# Tuning a nanobody against a Ty3 transposon capsid-like protein

Target, a Ty3 transposon capsid-like protein domain-containing protein from Tanacetum cinerariifolium (possibly one domain of it): MKQLMTAEFCLVEEIQRMEYELCNLKVREYNIVAYTQRFNELALMCPRMVEPEKVKVDAYIQGLTENIKGEVNSSKPANLNEAMRMAHKLMEKKSQARD

Starting binder, a 118-residue nanobody (VHH): EVQLQESGGGLVQAGGSLRLSCAASGSTFSSLNMGWYRQAPGKQREVVAVIASSGFTGYVDSVKGRFTISRDNAKNTVYLQMNSLKPEDTAVYYCNVLFNSYGLESEWGKGTLVTVSS

Modelled complex:
Amino acid sequence: MKQLMTAEFCLVEEIQRMEYELCNLKVREYNIVAYTQRFNELALMCPRMVEPEKVKVDAYIQGLTENIKGEVNSSKPANLNEAMRMAHKLMEKKSQARD
Amino acid sequence: EVQLQESGGGLVQAGGSLRLSCAASGSTFSSLNMGWYRQAPGKQREVVAVIASSGFTGYVDSVKGRFTISRDNAKNTVYLQMNSLKPEDTAVYYCNVLFNSYGLESEWGKGTLVTVSS
Repeated sequence: MKQLMTAEFCLVEEIQRMEYELCNLKVREYNIVAYTQRFNELALMCPRMVEPEKVKVDAYIQGLTENIKGEVNSSKPANLNEAMRMAHKLMEKKSQARD
Repeated sequence: EVQLQESGGGLVQAGGSLRLSCAASGSTFSSLNMGWYRQAPGKQREVVAVIASSGFTGYVDSVKGRFTISRDNAKNTVYLQMNSLKPEDTAVYYCNVLFNSYGLESEWGKGTLVTVSS
């Protein structure tokens, strides 16, 4: 049976790739800015993976490096903006200390 | 490689509207997921809206109900209709490719300045 490329087939494959990427997204090389941008892009493309807001916040924290993940989680951020502000502040301090 | 050109920015009073355009050059526009981003002075660039090649759209809460992203594949163009503008929307606005399963590189354009006066 010949497989035909359709809009539905391409959409399903694309969504699955984005969901997989979101589940595995990590901060790399202290680049919290790139991580946060990609997280927010994927969250907008895959809203069911990040609803309700608490699930979104938890997902964001899970991709942070271990040296800041605990501090961000302990601050109990009320929303994603709060989590992002804390994570960026902490990562900036860690990056400066390493330099 | 996709080159992107933003336009349509300007000075507008609060409550006003602007329509931004993002013209793409290069080969595979209809297969690309696209986003609009903004960067206010002293802040990180942030995604504000996305549009999939399928036509699916997503918005951050701060613009939901006010901004509408759309695309015209015949013109290789993405639009951002911005209504009920607020001073907080003042930023340089950029478009870019969101995700590219074909390995194409994306680069930031010069952006287009939107200034919302109170």

The site is a helical surface where the target's hydrophobic L11, L44, M45 and P47 lie alongside polar E14, Q37, R38, N40 and E41. The nanobody covers it with its loops and its framework. Framework Y37 hydrogen-bonds to target E41, V47 rests on N40, E41 and L44, and Q44 reaches V33. The binder's CDR2 covers the hydrophobic residues, CDR1 meets E14, and CDR3 lies by R38.

Numbering is sequential along each chain and follows no antibody scheme. All structures and outcomes here are computed predictions, plausible but untested by experiment. Each candidate is made from the incumbent, the best design so far, and compared with it. Substitutions are always in the binder.

## CDR3 at R38 and CDR2 along L44

The first candidate is L98I. The binder's L98, in CDR3, packs against target E41 and M45, and its backbone hydrogen-bonds to R38. Following L98I, the complex shows improved predicted binding, and this candidate becomes the incumbent.

I98 keeps the E41 contact, while the backbone bond to R38 passes to the binder's F99. Further along the loop, Y102 gains a backbone hydrogen bond to target E21 and packs on L25. Isoleucine branches close to the backbone, so the benefit may come from reshaping the loop.

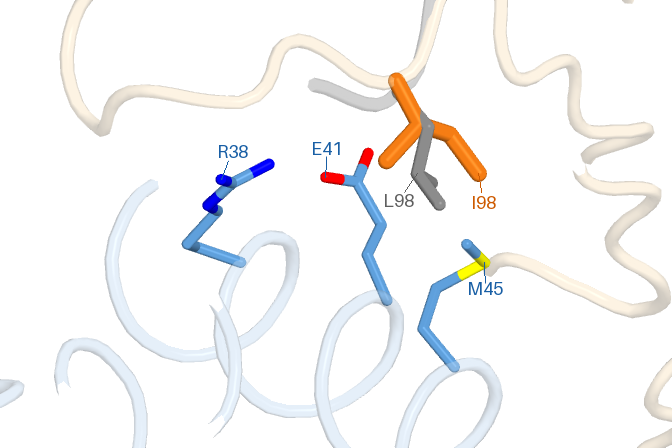
L98I near target R38, E41 and M45, with the old side chain in gray, the new one in orange and target residues in blue. Here and below, any dashes link polar atoms that lie close in one sampled model; the discussion ignores those that don't recur across predictions.

Next is V50D/F56Y/Y59K, all in CDR2. V50 sits against target L44 and M45, F56 against M45 and P47, and Y59 only grazes L44. The model says this combination greatly weakens the interface, and it finds no reliable placement for the binder.

V50D is a natural suspect, since a carboxylate pressed against leucine and methionine loses water without gaining a partner. With three substitutions together, though, the cause stays unproven.

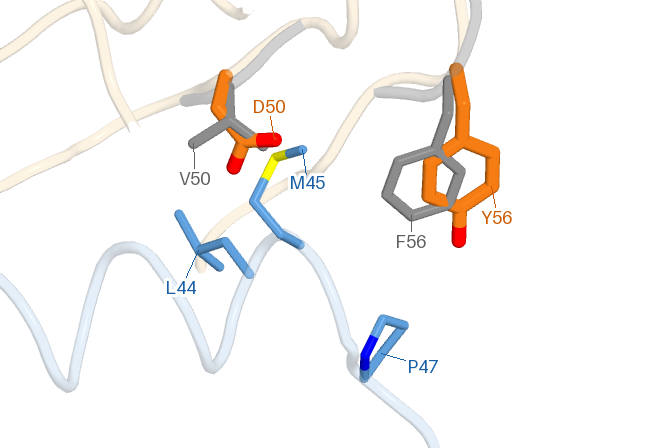
F56Y and V50D, with the variant laid onto the earlier design's pose, near target L44, M45 and P47.

Y59P replaces only the tyrosine that grazes target L44. Owing to this substitution, the complex is predicted to weaken, so the incumbent stays.

P59 makes the same marginal contact, which leaves the loss unexplained at the interface. Proline lacks a backbone NH and restricts the chain, so it probably disturbs the strand that positions its neighbours.

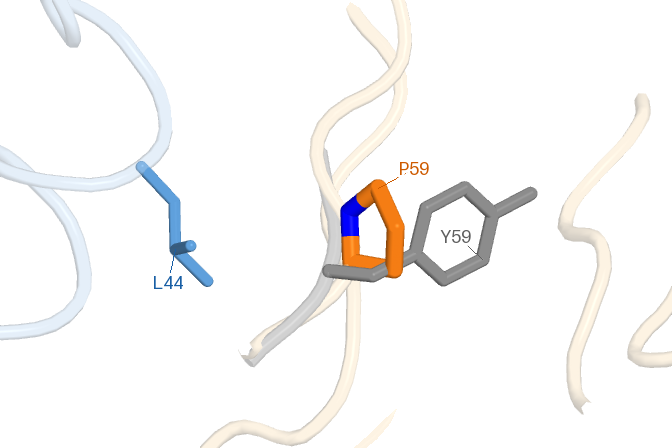
Y59P beside target L44.

S101E changes a CDR3 serine that just brushes target E21 and R38. Following it, predicted binding is essentially unchanged, and the substitution is not kept.

E101 brushes the same residues. A glutamate could pair with the arginine or repel the other glutamate, but it seems too loosely engaged for either to matter.

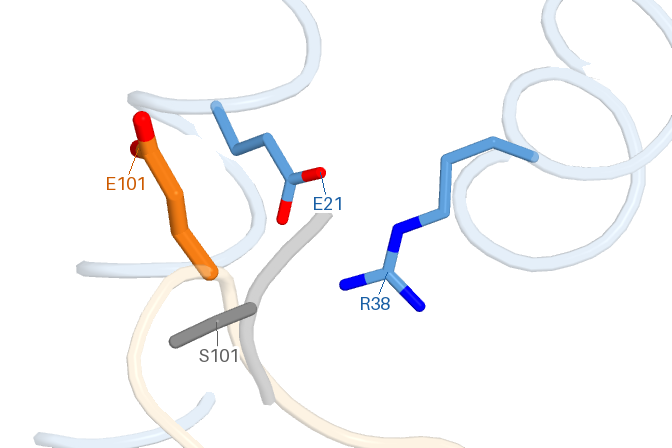
S101E near target E21 and R38.

G58Y puts an aromatic ring on a CDR2 glycine that lightly touches target L44. The model says the interface becomes much weaker, with no dependable bound arrangement.

The glycine probably lies too close to the target helix to accommodate a ring. A residue can make little contact simply because it is small, without having much free space around it.

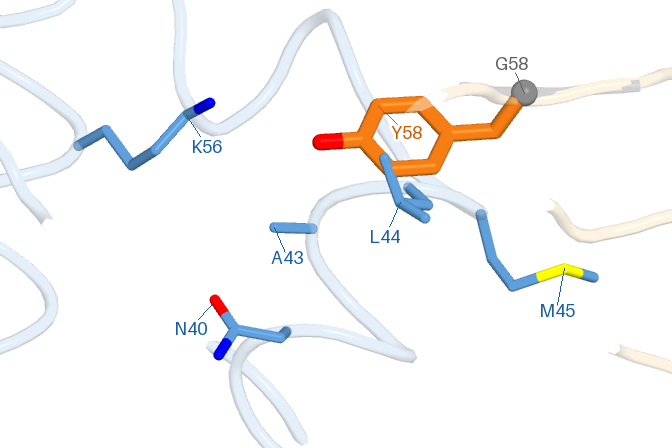
G58Y, with the variant laid onto the earlier design's pose, near target N40, A43, L44, M45 and K56.

F56S/Y59L/F99G removes three aromatic side chains. F56 packs on target M45 and P47, Y59 skims L44, and F99 bonds to R38 through its backbone. With these substitutions, the complex is predicted to hold about as well as before, and the incumbent stays.

S56 has no lasting target contact, L59 still skims L44, and G99 keeps the R38 bond, which needs no side chain. The binder's Y102 trades its bond to E21 for one to the backbone of target K26, and also packs on A34. Gains in CDR3 may be offsetting a loss at position 56, but this candidate cannot separate them.

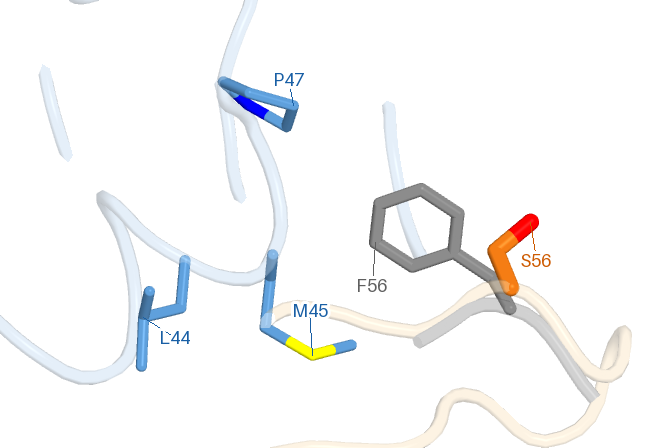
F56S near target L44, M45 and P47.

## CDR2 from L11 to P47

S54Y enlarges a CDR2 serine that, in the incumbent, makes only slight contact with target L11. Following S54Y, the complex shows improved predicted binding, and this becomes the incumbent, carrying L98I with it.

Y54 packs on both L11 and I15. The ring apparently spans a gap that serine cannot, covering hydrophobic side chains on neighbouring turns of the target helix.

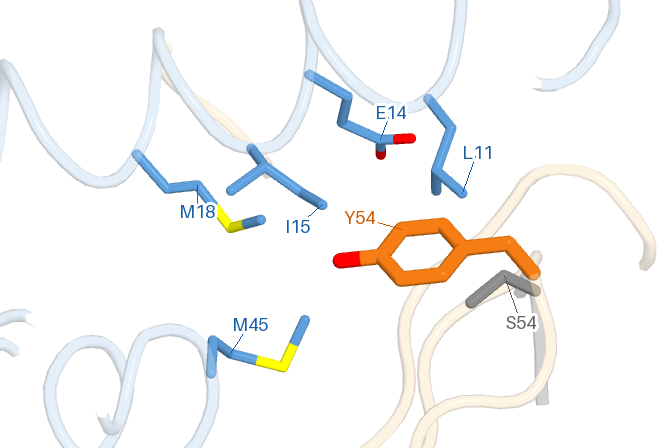
S54Y near target L11, E14, I15, M18 and M45.

F56I swaps the ring lying on target M45 and P47 for a branched aliphatic side chain. The model says this weakens the interface, and it is dropped.

I56 makes no consistent contact, so hydrophobicity alone seems insufficient and the ring's reach probably matters. Serine also loses these contacts, but its neutral result comes with other substitutions that may compensate, and in a binder without Y54.

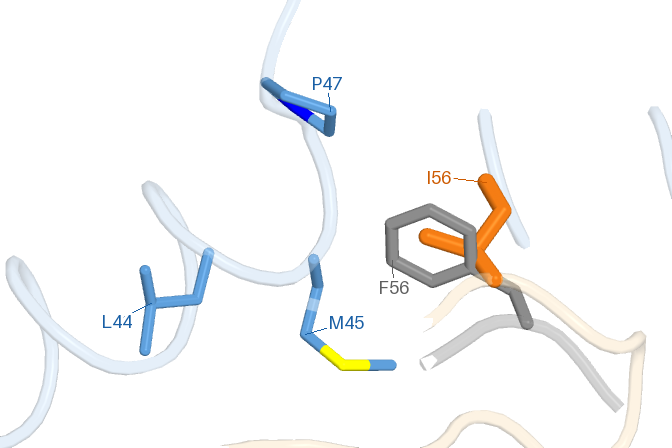
F56I near target L44, M45 and P47.

Y59I returns to the tyrosine at the edge of target L44. With isoleucine there, the complex is expected to stay much as it is, and the incumbent is retained.

I59 touches L44 just as faintly. This fits the idea that the side chain contributes little and that proline's problem lies in the backbone.

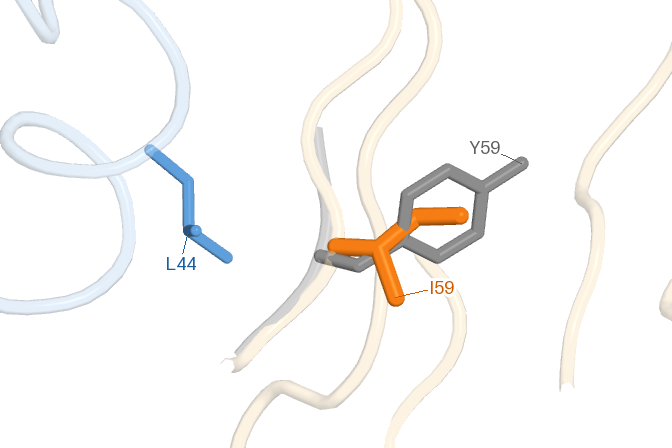
Y59I beside target L44.

## The binder's polar contacts with E14

N100L replaces a CDR3 asparagine that packs against target E14 and hydrogen-bonds to it. Following the substitution, computed binding is about the same, so it is not carried forward.

L100 loses the bond but packs on E14 and M18. The added hydrophobic contact plausibly makes up for the polar one.

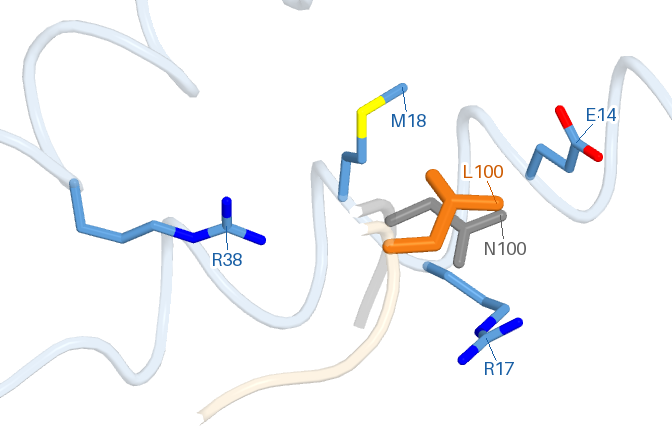
N100L near target E14, R17, M18 and R38.

N33L makes the same exchange in CDR1, where N33 hydrogen-bonds to target E14 and packs on M45. The model says it severely weakens the interface, and the incumbent stands.

L33 packs on M18 and M45, but the E14 bond is gone and the binder's Y54 loses its contact with I15. Leucine may leave the E14 carboxylate covered without a partner while also displacing CDR2. Two asparagines bonded to the same glutamate need not be equally important.

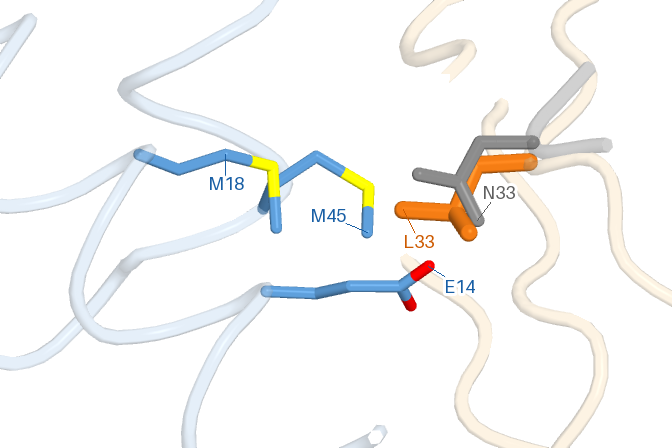
N33L near target E14, M18 and M45.

N33D/F56I/N100D changes both asparagines that bond to target E14, along with the ring on M45 and P47. Owing to these substitutions, the complex is predicted to weaken sharply, and none is kept.

D33 and D100 both put negative charge near E14, and the binder shifts. I56 now lies on target L11 and I15, Y54 moves from L11 to C10, and Y102 meets A34. In the framework, Q44 loses target V33 and V47 loses E41. Charge repulsion is a likely contributor, but F56I is unfavourable by itself and neither aspartate is tested alone.

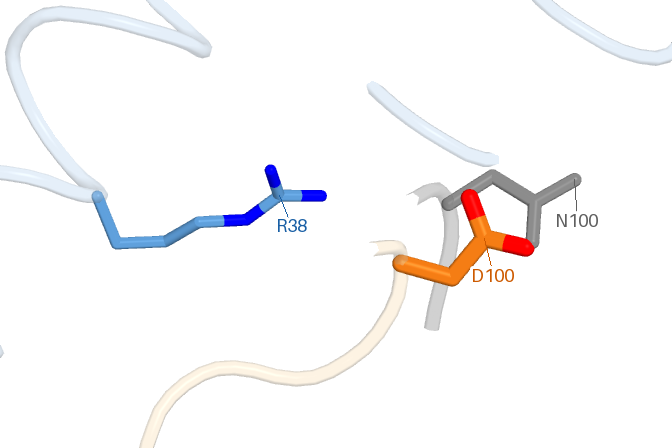
N100D, with the old binder laid onto the new pose, shown with target R38.

## CDR2 side chains and the CDR3 loop

G58F places phenylalanine at the glycine beside target L44. Following it, predicted binding is badly impaired, with no trustworthy pose, and the incumbent stays.

Phenylalanine fares like tyrosine, so the hydroxyl is unlikely to be the issue. The bulk of the ring is the simpler explanation for both.

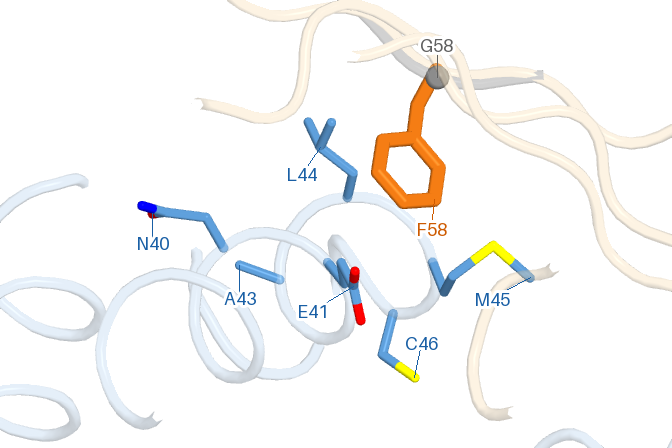
G58F, with the variant laid onto the earlier design's pose, near target N40, E41, A43, L44, M45 and C46.

Y54V shortens the side chain that covers target L11 and I15. The model says the interface weakens, so tyrosine is retained.

V54 still packs on L11 but misses I15, and a new contact between the binder's Y102 and target E21 does not make up the difference. Taken with serine, this suggests that position 54 needs enough length to reach I15.

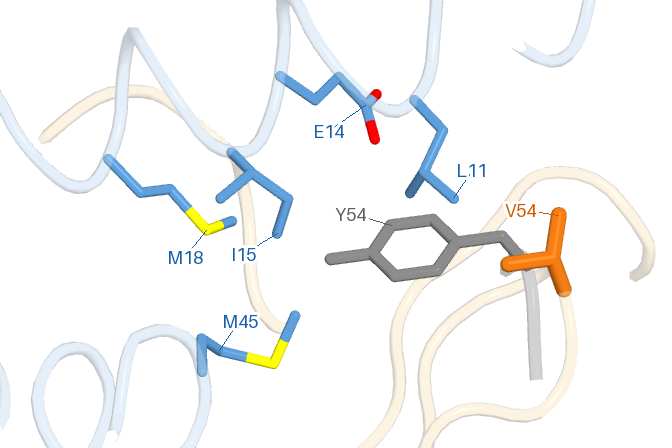
Y54V near target L11, E14, I15, M18 and M45.

G58N/F99G/Y102N spans CDR2 and CDR3. G58 grazes target L44, F99 bonds to R38 through its backbone, and Y102 has no stable target contact in this incumbent. Owing to the combination, the complex is predicted to strengthen, and all three substitutions join L98I and S54Y in the new incumbent.

N58 packs on L44 and hydrogen-bonds to its backbone. G99 preserves the R38 bond, and N102 stays clear of the target. Asparagine may be compact enough to fit where the rings cannot, with an amide suited to the helix backbone. That is the most visible gain, but no candidate isolates it, and the CDR3 changes could contribute too.

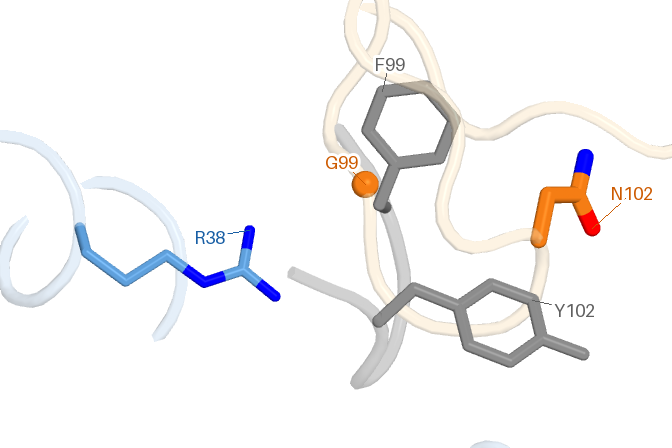
Y102N and F99G, with the old binder laid onto the new pose, shown with target R38.

N100L is tried again on this background, where N100 no longer bonds to target E14 and only brushes R38. Following it, the complex shows essentially unchanged predicted binding, and N100 stays.

L100 lightly touches E14, R17, M18, E21 and R38, while the binder's S101 settles against E21. These contacts appear too glancing to add much.

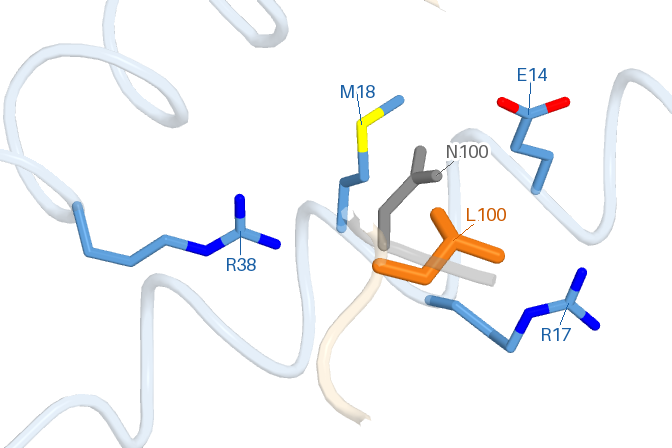
N100L in the revised CDR3, near target E14, R17, M18 and R38.

F56Y adds a hydroxyl to the ring on target M45 and P47. The model says the interface is about as strong as before, and the incumbent keeps F56.

Y56 retains both contacts and hydrogen-bonds to the backbone of L44. The new bond may only repay the cost of taking the hydroxyl out of water. This tolerance also makes F56Y an unlikely cause of the V50D/F56Y/Y59K result, although the backgrounds differ.

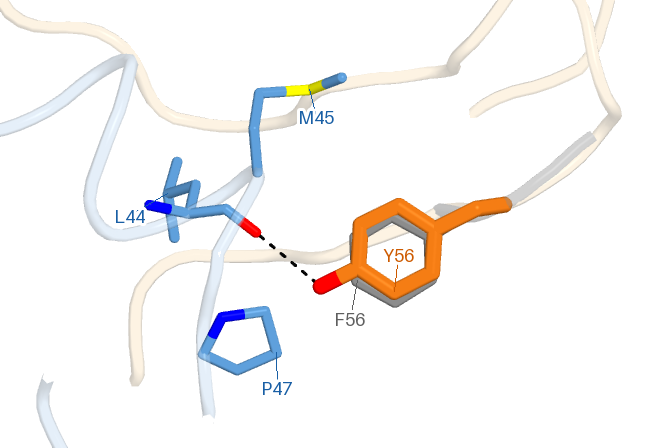
F56Y near target L44, M45 and P47.

## What the target wants from a binder

The best design overall carries S54Y/G58N/L98I/F99G/Y102N. It is predicted to bind far better than the starting nanobody, with a confidently modelled interface.

Its sequence is: EVQLQESGGGLVQAGGSLRLSCAASGSTFSSLNMGWYRQAPGKQREVVAVIASYGFTNYVDSVKGRFTISRDNAKNTVYLQMNSLKPEDTAVYYCNVIGNSNGLESEWGKGTLVTVSS

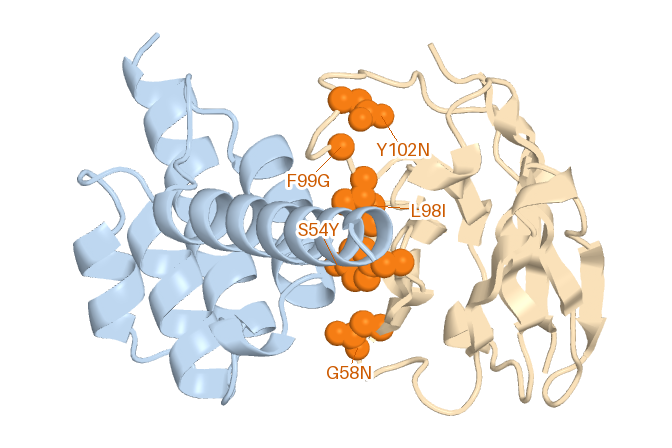
The whole final complex, with the target in pale blue, the binder in pale orange and side chains that differ from the start as orange spheres.

The predictions favor hydrophobic cover for the target's L44, M45 and P47, supplied by the binder's V47, V50, V60 and an aromatic ring at 56, either phenylalanine or tyrosine. They also favor a side chain at 54 that reaches both L11 and I15, as tyrosine does. Framework Y37, Q44 and W108 extend the interface across target E41, V33 and Q37, although none is varied here.

Among polar contacts, the predictions favor N33 as the hydrogen-bond partner for target E14. They support a compact asparagine at 58 against the L44 backbone, with the caveat that it arrives alongside other substitutions. In CDR3, I98 packs on E41 and M45 in the final model, and position 99 holds R38 through its backbone, so glycine suffices. Positions 59, 100 and 101 accept some changes with little predicted effect.

The modelled outcomes argue against aromatic rings at 58, proline at 59, leucine at 33, isoleucine at 56 and short side chains at 54. Acidic residues facing target E14, or pressed against L44 and M45, also look best avoided, though that evidence comes only from combined substitutions.